# Reading a minibinder's interface with a DUF2507 protein

A lone tryptophan stands out in the binding site of our target, a DUF2507 domain-containing protein from Bacillaceae. It shares a helix with two arginines, while much of the remaining site is hydrophobic. The binder is a helical miniprotein of 94 residues.

Target sequence: MESSNDQKNGDMEAVPLFGYELMRDILLPEILGKHTTDILYWGGKSLARRFPLVSLEETEAFFLEAGWGKLTLADDKKDEQIFILSGPFVERRLSLKTDISFKMEAGFLAEQVQSKKKAVTEAAEEIHKRSKTVKIIVRTDSKDKIE

Starting binder: HQFTEEEVRRAMEIMEAALRLVLDILDDMDDGDDDDLKEIKKKLKEVLDILKNMKNDPDFIEAFQEAFNDANSSGNPRDFLEKLADILRKFRNR

Here is the predicted structure of the unmutated complex.
């Protein structure tokens, strides 16, 4: 347990959160235009290839450290996983007065599951404003195999 | 909360690193047949060049700091985009 990291979180979290919010939810969509969701989805897949995670626990920790939120596996079927994304970061993003996307998170999970299943896997997000959560549905086509 | 010059510099470094990562991702995606992706990469490179060259310029830092604090005080991050566009126009040729 690294107690020194806890002492830095206040200053680092305030500045990185606002900077990430501006970059991801405001600046990037302005630059990327109509391609924003597709680029973010592909970007999430690219990040997963750069940060291959083995366990669900590692993935949950990565989501917290990346500022993406608290990730929970709500349902785990052969060809479908349902994740719930929640917590203060998610609630803050959902409160923004702009269209926001969780496609980067969806792409990350799709690629990570695809790496384990060895079959084409895609994901979609569903924003649930009343519960202030995001459902990410990851589906694998087990007949469409990857090496 | 009023962001200090040091906090603003660190935020700009984070933004520069994040935009560089996005550009790397686009390079991995781009197979050369999408003109829209080429234009997006061009825009990203321009913003990155300004951030890289001007992040230590006191006038740039002050302008960015004002934009940061105004957006944070208003609670509306879109106000930042308007000020950022003005900043980028002002410093484009320096």
């Amino acid at each position: 347990m690294e107690s020194s990291n806890d002492q830095k979180n206040g200053d680092m979290e305030a500045v990185p959160l606002f900077g990430y919010e501006l970059m991801r939810d405001i600046l990037l969509p302005e630059i990327l235009g109509k391609h924003t969701t597709d680029i973010l989805y592909w970007g999430g897949k690219s990040l997963a290839r750069r940060f291959p995670l083995v366990s669900l626990e590692e993935t949950e920790a990565f989501f917290l450290e990346a500022g993406w939120g608290k990730l929970t596996l709500a349902d785990d079927k052969k060809d479908e996983q349902i994740f719930i994304l929640s917590g203060p970061f998610v609630e803050r993003r959902l409160s923004l007065k702009t269209d926001i996307s969780f496609k980067m998170e969806a792409g990350f999970l799709a690629e990570q599951v695809q790496s384990k299943k060895k079959a084409v896997t895609e994901a979609a997000e569903e924003i649930h404003k009343r519960s202030k959560t995001v459902k990410i549905i990851v589906r694998t086509d087990s007949k469409d195999k990857i090496e | 909360h009023q962001f200090t010059e040091e906090e603003v510099r660190r935020a700009m470094e984070i933004m520069e690193a994040a935009l560089r990562l996005v550009l790397d991702i686009l390079d991995d995606m781009d197979d050369g047949d999408d003109d829209d992706l080429k234009e997006i990469k061009k825009k990203l490179k321009e913003v990155l060049d300004i951030l890289k060259n001007m992040k230590n310029d006191p006038d740039f830092i002050e302008a960015f700091q004002e934009a940061f604090n105004d957006a944070n005080s208003s609670g509306n991050p879109r106000d930042f985009l308007e000020k950022l566009a003005d900043i980028l126009r002002k410093f484009r040729n320096r």

Every structure and binding effect here comes from computation, not measurement. Each step mutates the baseline, meaning the best design so far, and only improvements are carried forward.

## Binder helices 1 and 2

Step 1 combines L26G and D28Y. Binder L26 rests against target I39, while binder D28 only grazes target S46 and R50. Does this pair reduce the binder's hold?

Prediction: Yes, the hold is reduced, and the baseline stays. The variant cannot be placed reliably on the target, so its contacts are unknown. Glycine removes a hydrophobic side chain and may loosen the helix, but either mutation could be responsible.

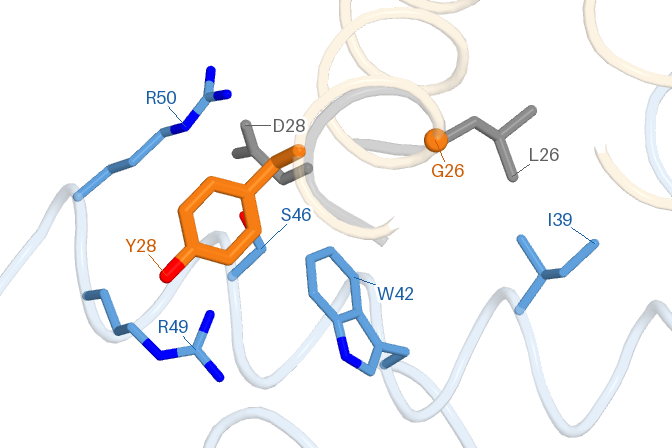
L26G and D28Y on the baseline's pose near target I39, W42, S46 and R50, with old side chains gray, new ones orange and target residues blue. Each close-up shows one of several predicted models, with close polar atoms joined by dashes; the text follows the consensus of the predictions, so the two can differ.

Step 2 pairs L21M with K43F. Binder L21 touches target L47, and binder K43 has no lasting partner. Which binds more strongly, variant or baseline?

Prediction: Neither; they look equivalent. The methionine still meets target L47 and the phenylalanine reaches target I31, but binder I40 loses target H35. Gain and loss may cancel, and neither mutation is kept.

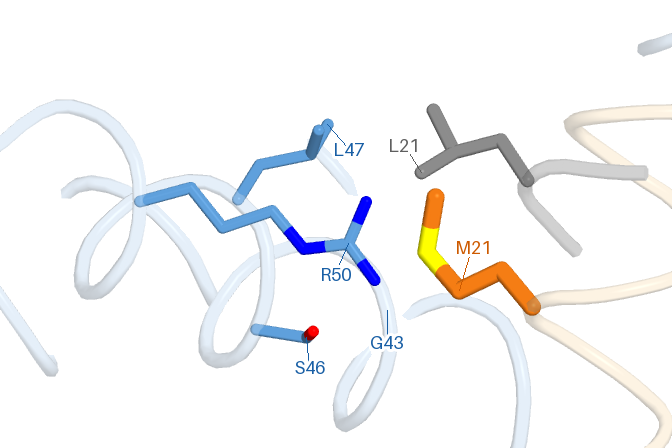
L21M beside target G43, S46, L47 and R50.

Step 3 makes L21F, again at the leucine facing target L47, and L51F, at a helix 2 position without steady target contact. What do they do to affinity?

Prediction: They raise it, and both join the baseline. Binder F21 lies against target L47, binder F51 stays off the interface, and binder F68 gains target G19. A ring at position 21 may fill the space better, though this step cannot separate the two mutations.

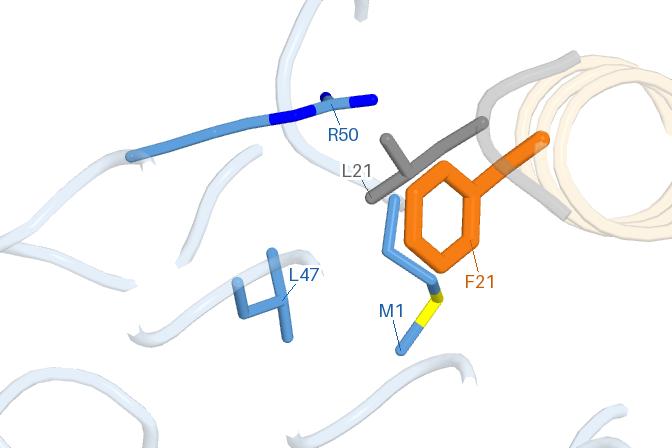
L21F with target M1, L47 and R50.

## Around target F18

Step 4 is F3Y, in a binder loop where the phenylalanine leans on target F18. Does it make the binder weaker?

Prediction: No, a much stronger one, and Y3 is kept. The tyrosine touches target P16 as well as F18. Elsewhere, binder M15 gains target L22 and binder F68 gains target P16. No hydrogen bond to the target appears for the new hydroxyl, so the benefit may come from a snugger fit across this patch.

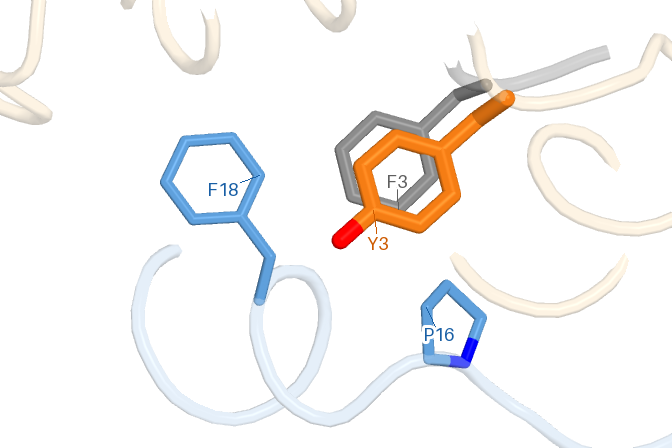
F3Y next to target P16 and F18.

Step 5 is N72Y, on binder helix 3, where the asparagine also contacts target F18. Keep or toss?

Prediction: Keep; binding improves. The partner is still target F18, whose ring probably finds a broader, less polar surface in tyrosine than in asparagine.

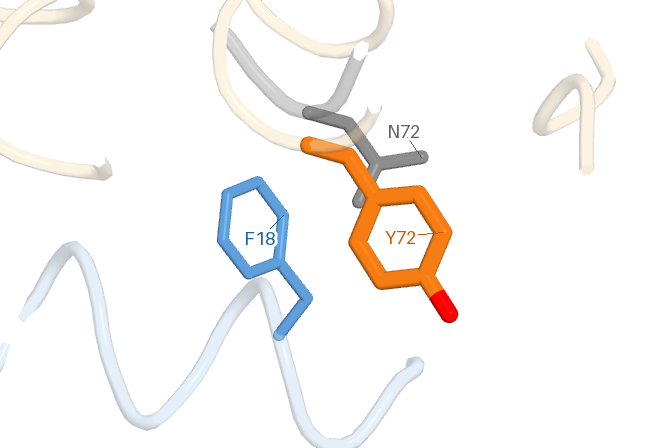
N72Y beside target F18.

## Along the target from I31 to R50

Step 6 is D28E. In the current baseline, this binder aspartate makes no steady contact with the target. How well does the binder bind afterward?

Prediction: Probably better than before, so E28 is carried forward. It hydrogen-bonds to target W42 and S46 and forms salt bridges with target R49 and R50. The charge is unchanged, which suggests that the extra methylene supplies the necessary reach. Binder I14 also gains target M23, and binder D36 gains a hydrogen bond to target H35.

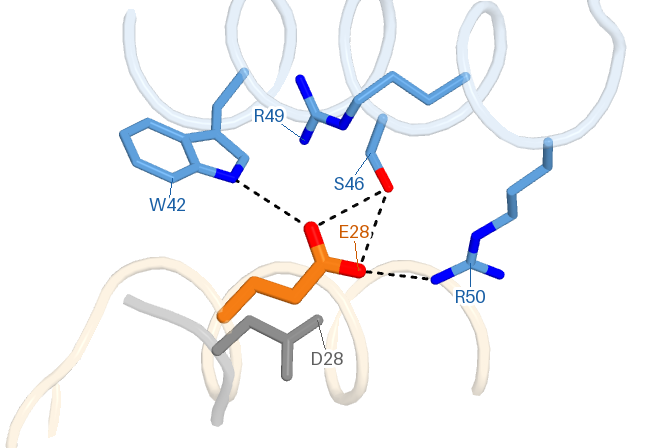
D28E with target W42, S46, R49 and R50.

Step 7, I25V, shortens a binder side chain nestled against target W42 and G43. Does it reduce the hold?

Prediction: No, the hold is essentially unaffected, and I25 stays. Valine keeps the same partners, so it seems large enough. Binder I14 loses target M23 and binder E28 loses its bridge to target R50, at no evident cost.

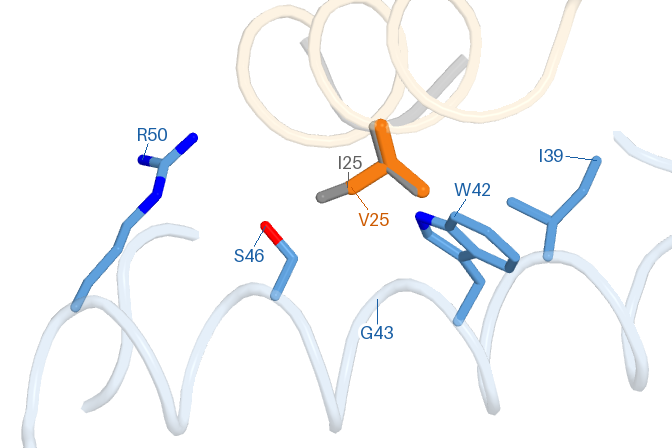
I25V among target I39, W42, G43, S46 and R50.

Step 8 is K43R, at a binder lysine that just brushes target I31. Which ranks as the stronger binder, variant or baseline?

Prediction: Neither, so the lysine remains. Arginine hydrogen-bonds to the backbone of target I31, but that bond may do little more than replace one with water.

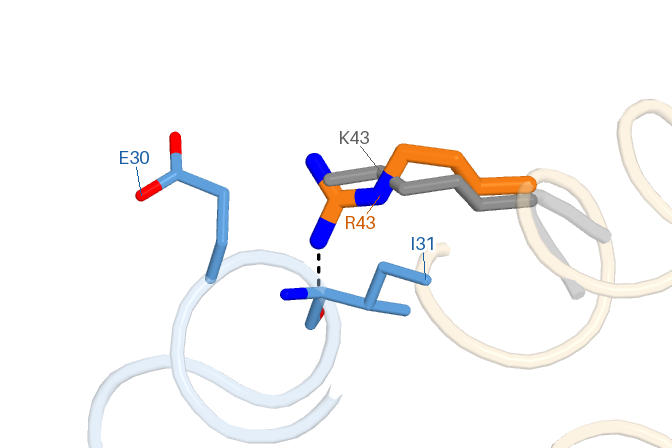
K43R near target E30 and I31.

## The middle of binder helix 1

Step 9 is A17P, at a binder alanine with no regular target partner. What does it do to affinity?

Prediction: It lowers it, and the alanine stays. Proline finds no partner either. Binder L19 gains target M23, but binder I14 and M15 lose target M23 and L27, respectively. Proline lacks the backbone NH that a helix uses for hydrogen bonding, so it probably distorts this stretch.

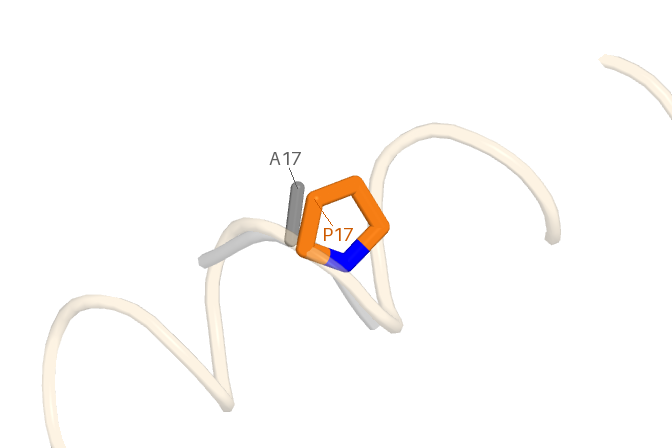
A17P, with no target residue near enough to draw.

Step 10, F21S, replaces the binder ring lying over target G43 and L47. Does it make the binder weaker?

Prediction: Yes, far weaker, and it is discarded. Serine makes no lasting target contact, and binder E28 loses its salt bridge to target R49. A small polar side chain likely leaves the space above the target's glycine unfilled.

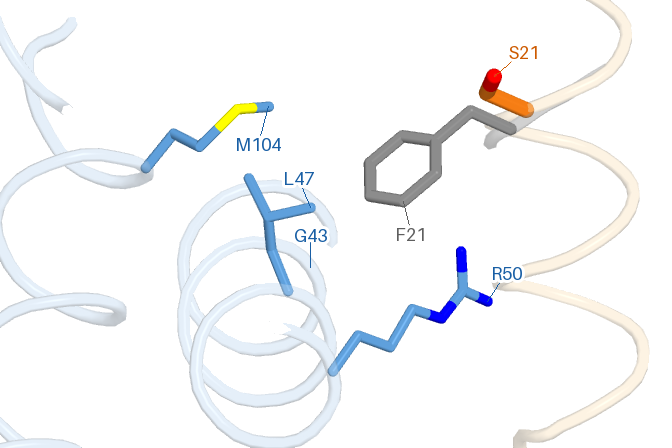
F21S with target G43, L47, R50 and M104.

Step 11 is L19Y, at a binder leucine touching target L27. Keep or toss, as far as binding goes?

Prediction: Either; binding is about the same, so the baseline stands. Tyrosine spans target L27, L28 and I31, and binder F80 gains target L27. Losses may offset this: binder R10 no longer rests on target E13, and binder D36 drops its hydrogen bond to target H35.

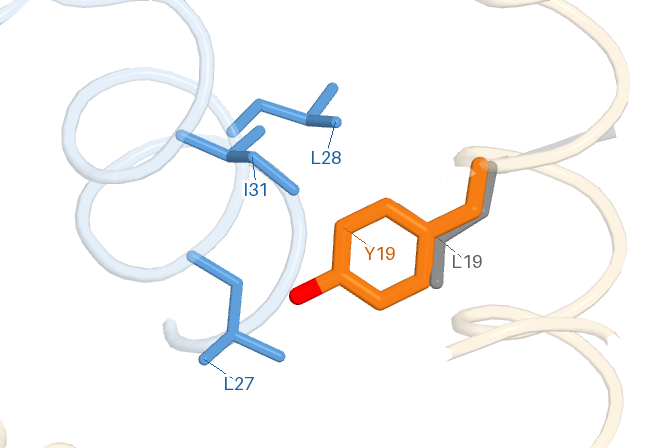
L19Y beside target L27, L28 and I31.

## Binder helices 3 and 4

Step 12, R78F, replaces a binder arginine that forms a salt bridge with target E30. How well does the binder bind now?

Prediction: Probably about as well as before, and R78 stays. Phenylalanine settles against target I26 and T98, apparently trading a charge pair for nonpolar contact of similar worth.

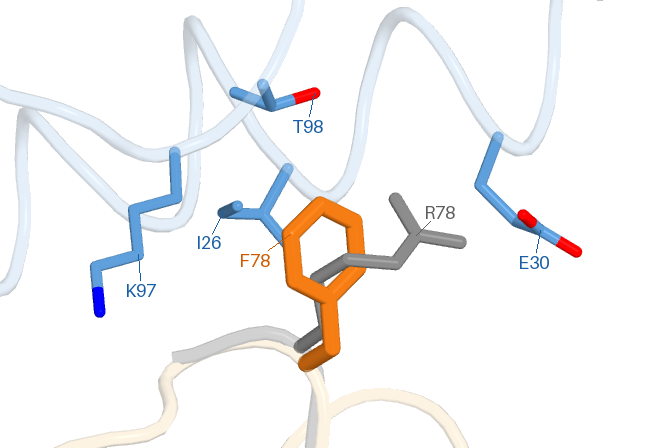
R78F among target I26, E30, K97 and T98.

Step 13 is Y72I, at the binder tyrosine adjoining target F18. Does it reduce the hold?

Prediction: Yes, greatly, so Y72 remains. Isoleucine still touches target F18, but its branched shape probably substitutes poorly for a flat ring. Binder E7 and R10 also lose target P16 and V15, respectively, and the hydrogen bond from binder D36 to target H35 disappears.

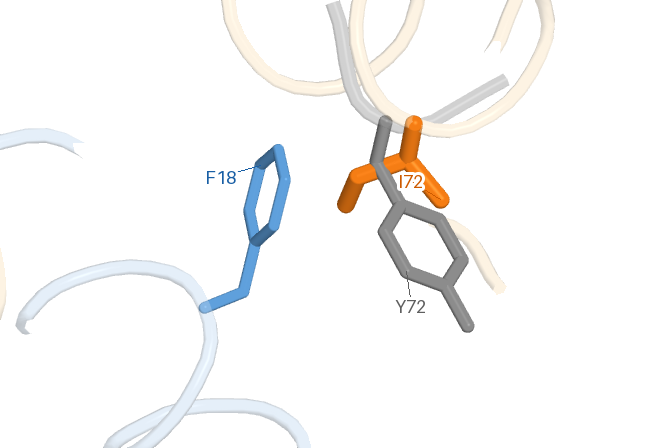
Y72I next to target F18.

## Facing the target from L27 to L47

Step 14 combines A17P with D36E. Binder A17 has no steady partner, while binder D36 forms a salt bridge with target K34 and both touches and hydrogen-bonds to target H35. Which binds more strongly, variant or baseline?

Prediction: The baseline, so neither mutation is kept. Glutamate preserves the aspartate's interactions. Proline stays out of contact, while binder I14 loses target M23 and binder M15 loses target L22 and L27. Given step 9, proline is the likelier cause.

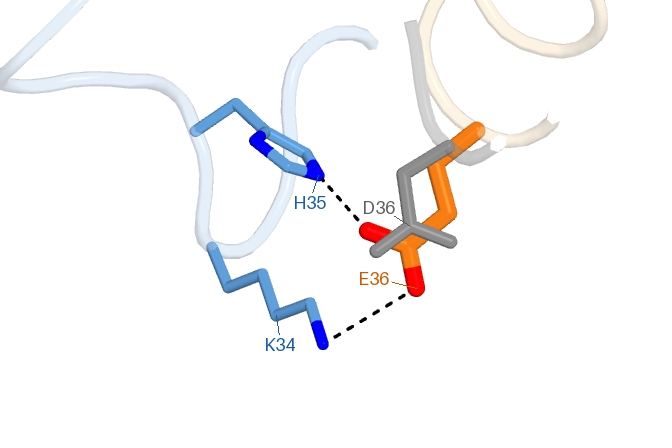
D36E with target K34 and H35.

Step 15, F21L, restores the starting leucine where the binder's ring covers target G43 and L47. What happens to affinity?

Prediction: It falls, and F21 stays. Leucine reaches target L47 but not G43, and binder E28 loses its bridge to target R49. Because binder F51 is still present, this comparison shows that the ring at position 21 helps in its own right, probably through broader coverage.

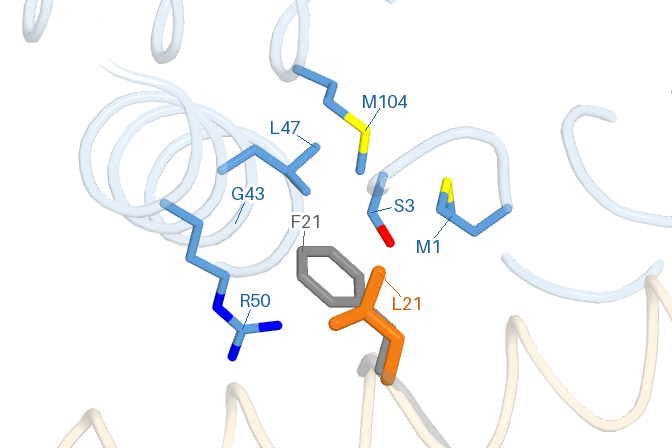
F21L near target G43, L47, R50 and M104.

Step 16 is L19F, at the binder leucine that meets target L27. Does it make the binder weaker?

Prediction: No, binding is about unchanged, and L19 remains. Phenylalanine contacts target L27, L28 and I31. Binder F80 gains target L27, while binder I14 loses target M23. As with tyrosine, the wider contact brings no clear benefit, suggesting that leucine already suffices.

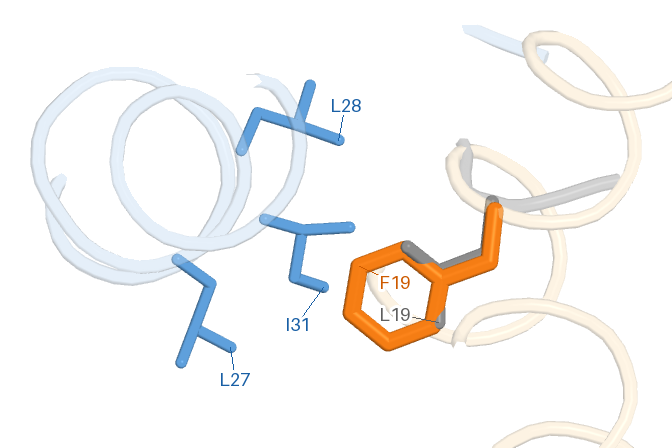
L19F beside target L27, L28 and I31.

## The whole interface

The best design carries F3Y, L21F, D28E, L51F and N72Y. It has a confidently modelled interface and is predicted to bind far better than the starting design.

Final binder: HQYTEEEVRRAMEIMEAALRFVLDILDEMDDGDDDDLKEIKKKLKEVLDIFKNMKNDPDFIEAFQEAFNDAYSSGNPRDFLEKLADILRKFRNR

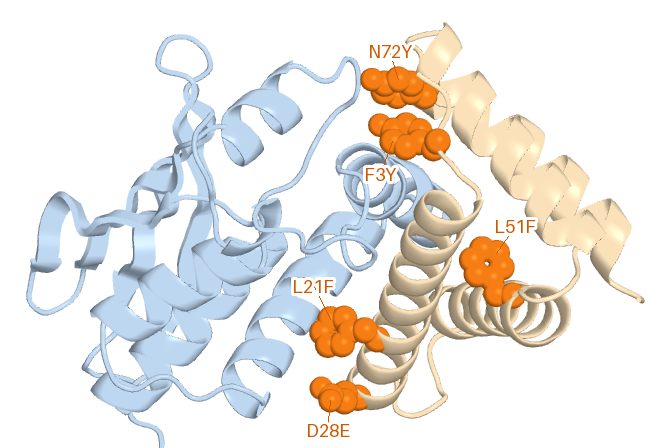
The final complex, with the target pale blue, the binder pale orange and side chains that differ from the start as orange spheres.

The predictions favor aromatic side chains at particular places: tyrosines at binder positions 3 and 72 around target F18, and phenylalanine at binder position 21 over target G43 and L47. At binder position 28 they favor glutamate, long enough to reach target W42, S46, R49 and R50.

Between these patches, hydrophobic binder residues such as I14, M15, V22, F68 and L81 cover the target's nonpolar surface, and an acid at binder position 36 meets target K34 and H35. Binder positions 19, 25, 43 and 78 appear to tolerate the substitutions tried, so a new contact alone is no promise of a gain.

The predictions argue against proline in the middle of helix 1, serine or leucine at binder position 21, isoleucine at 72, and the combination of L26G with D28Y.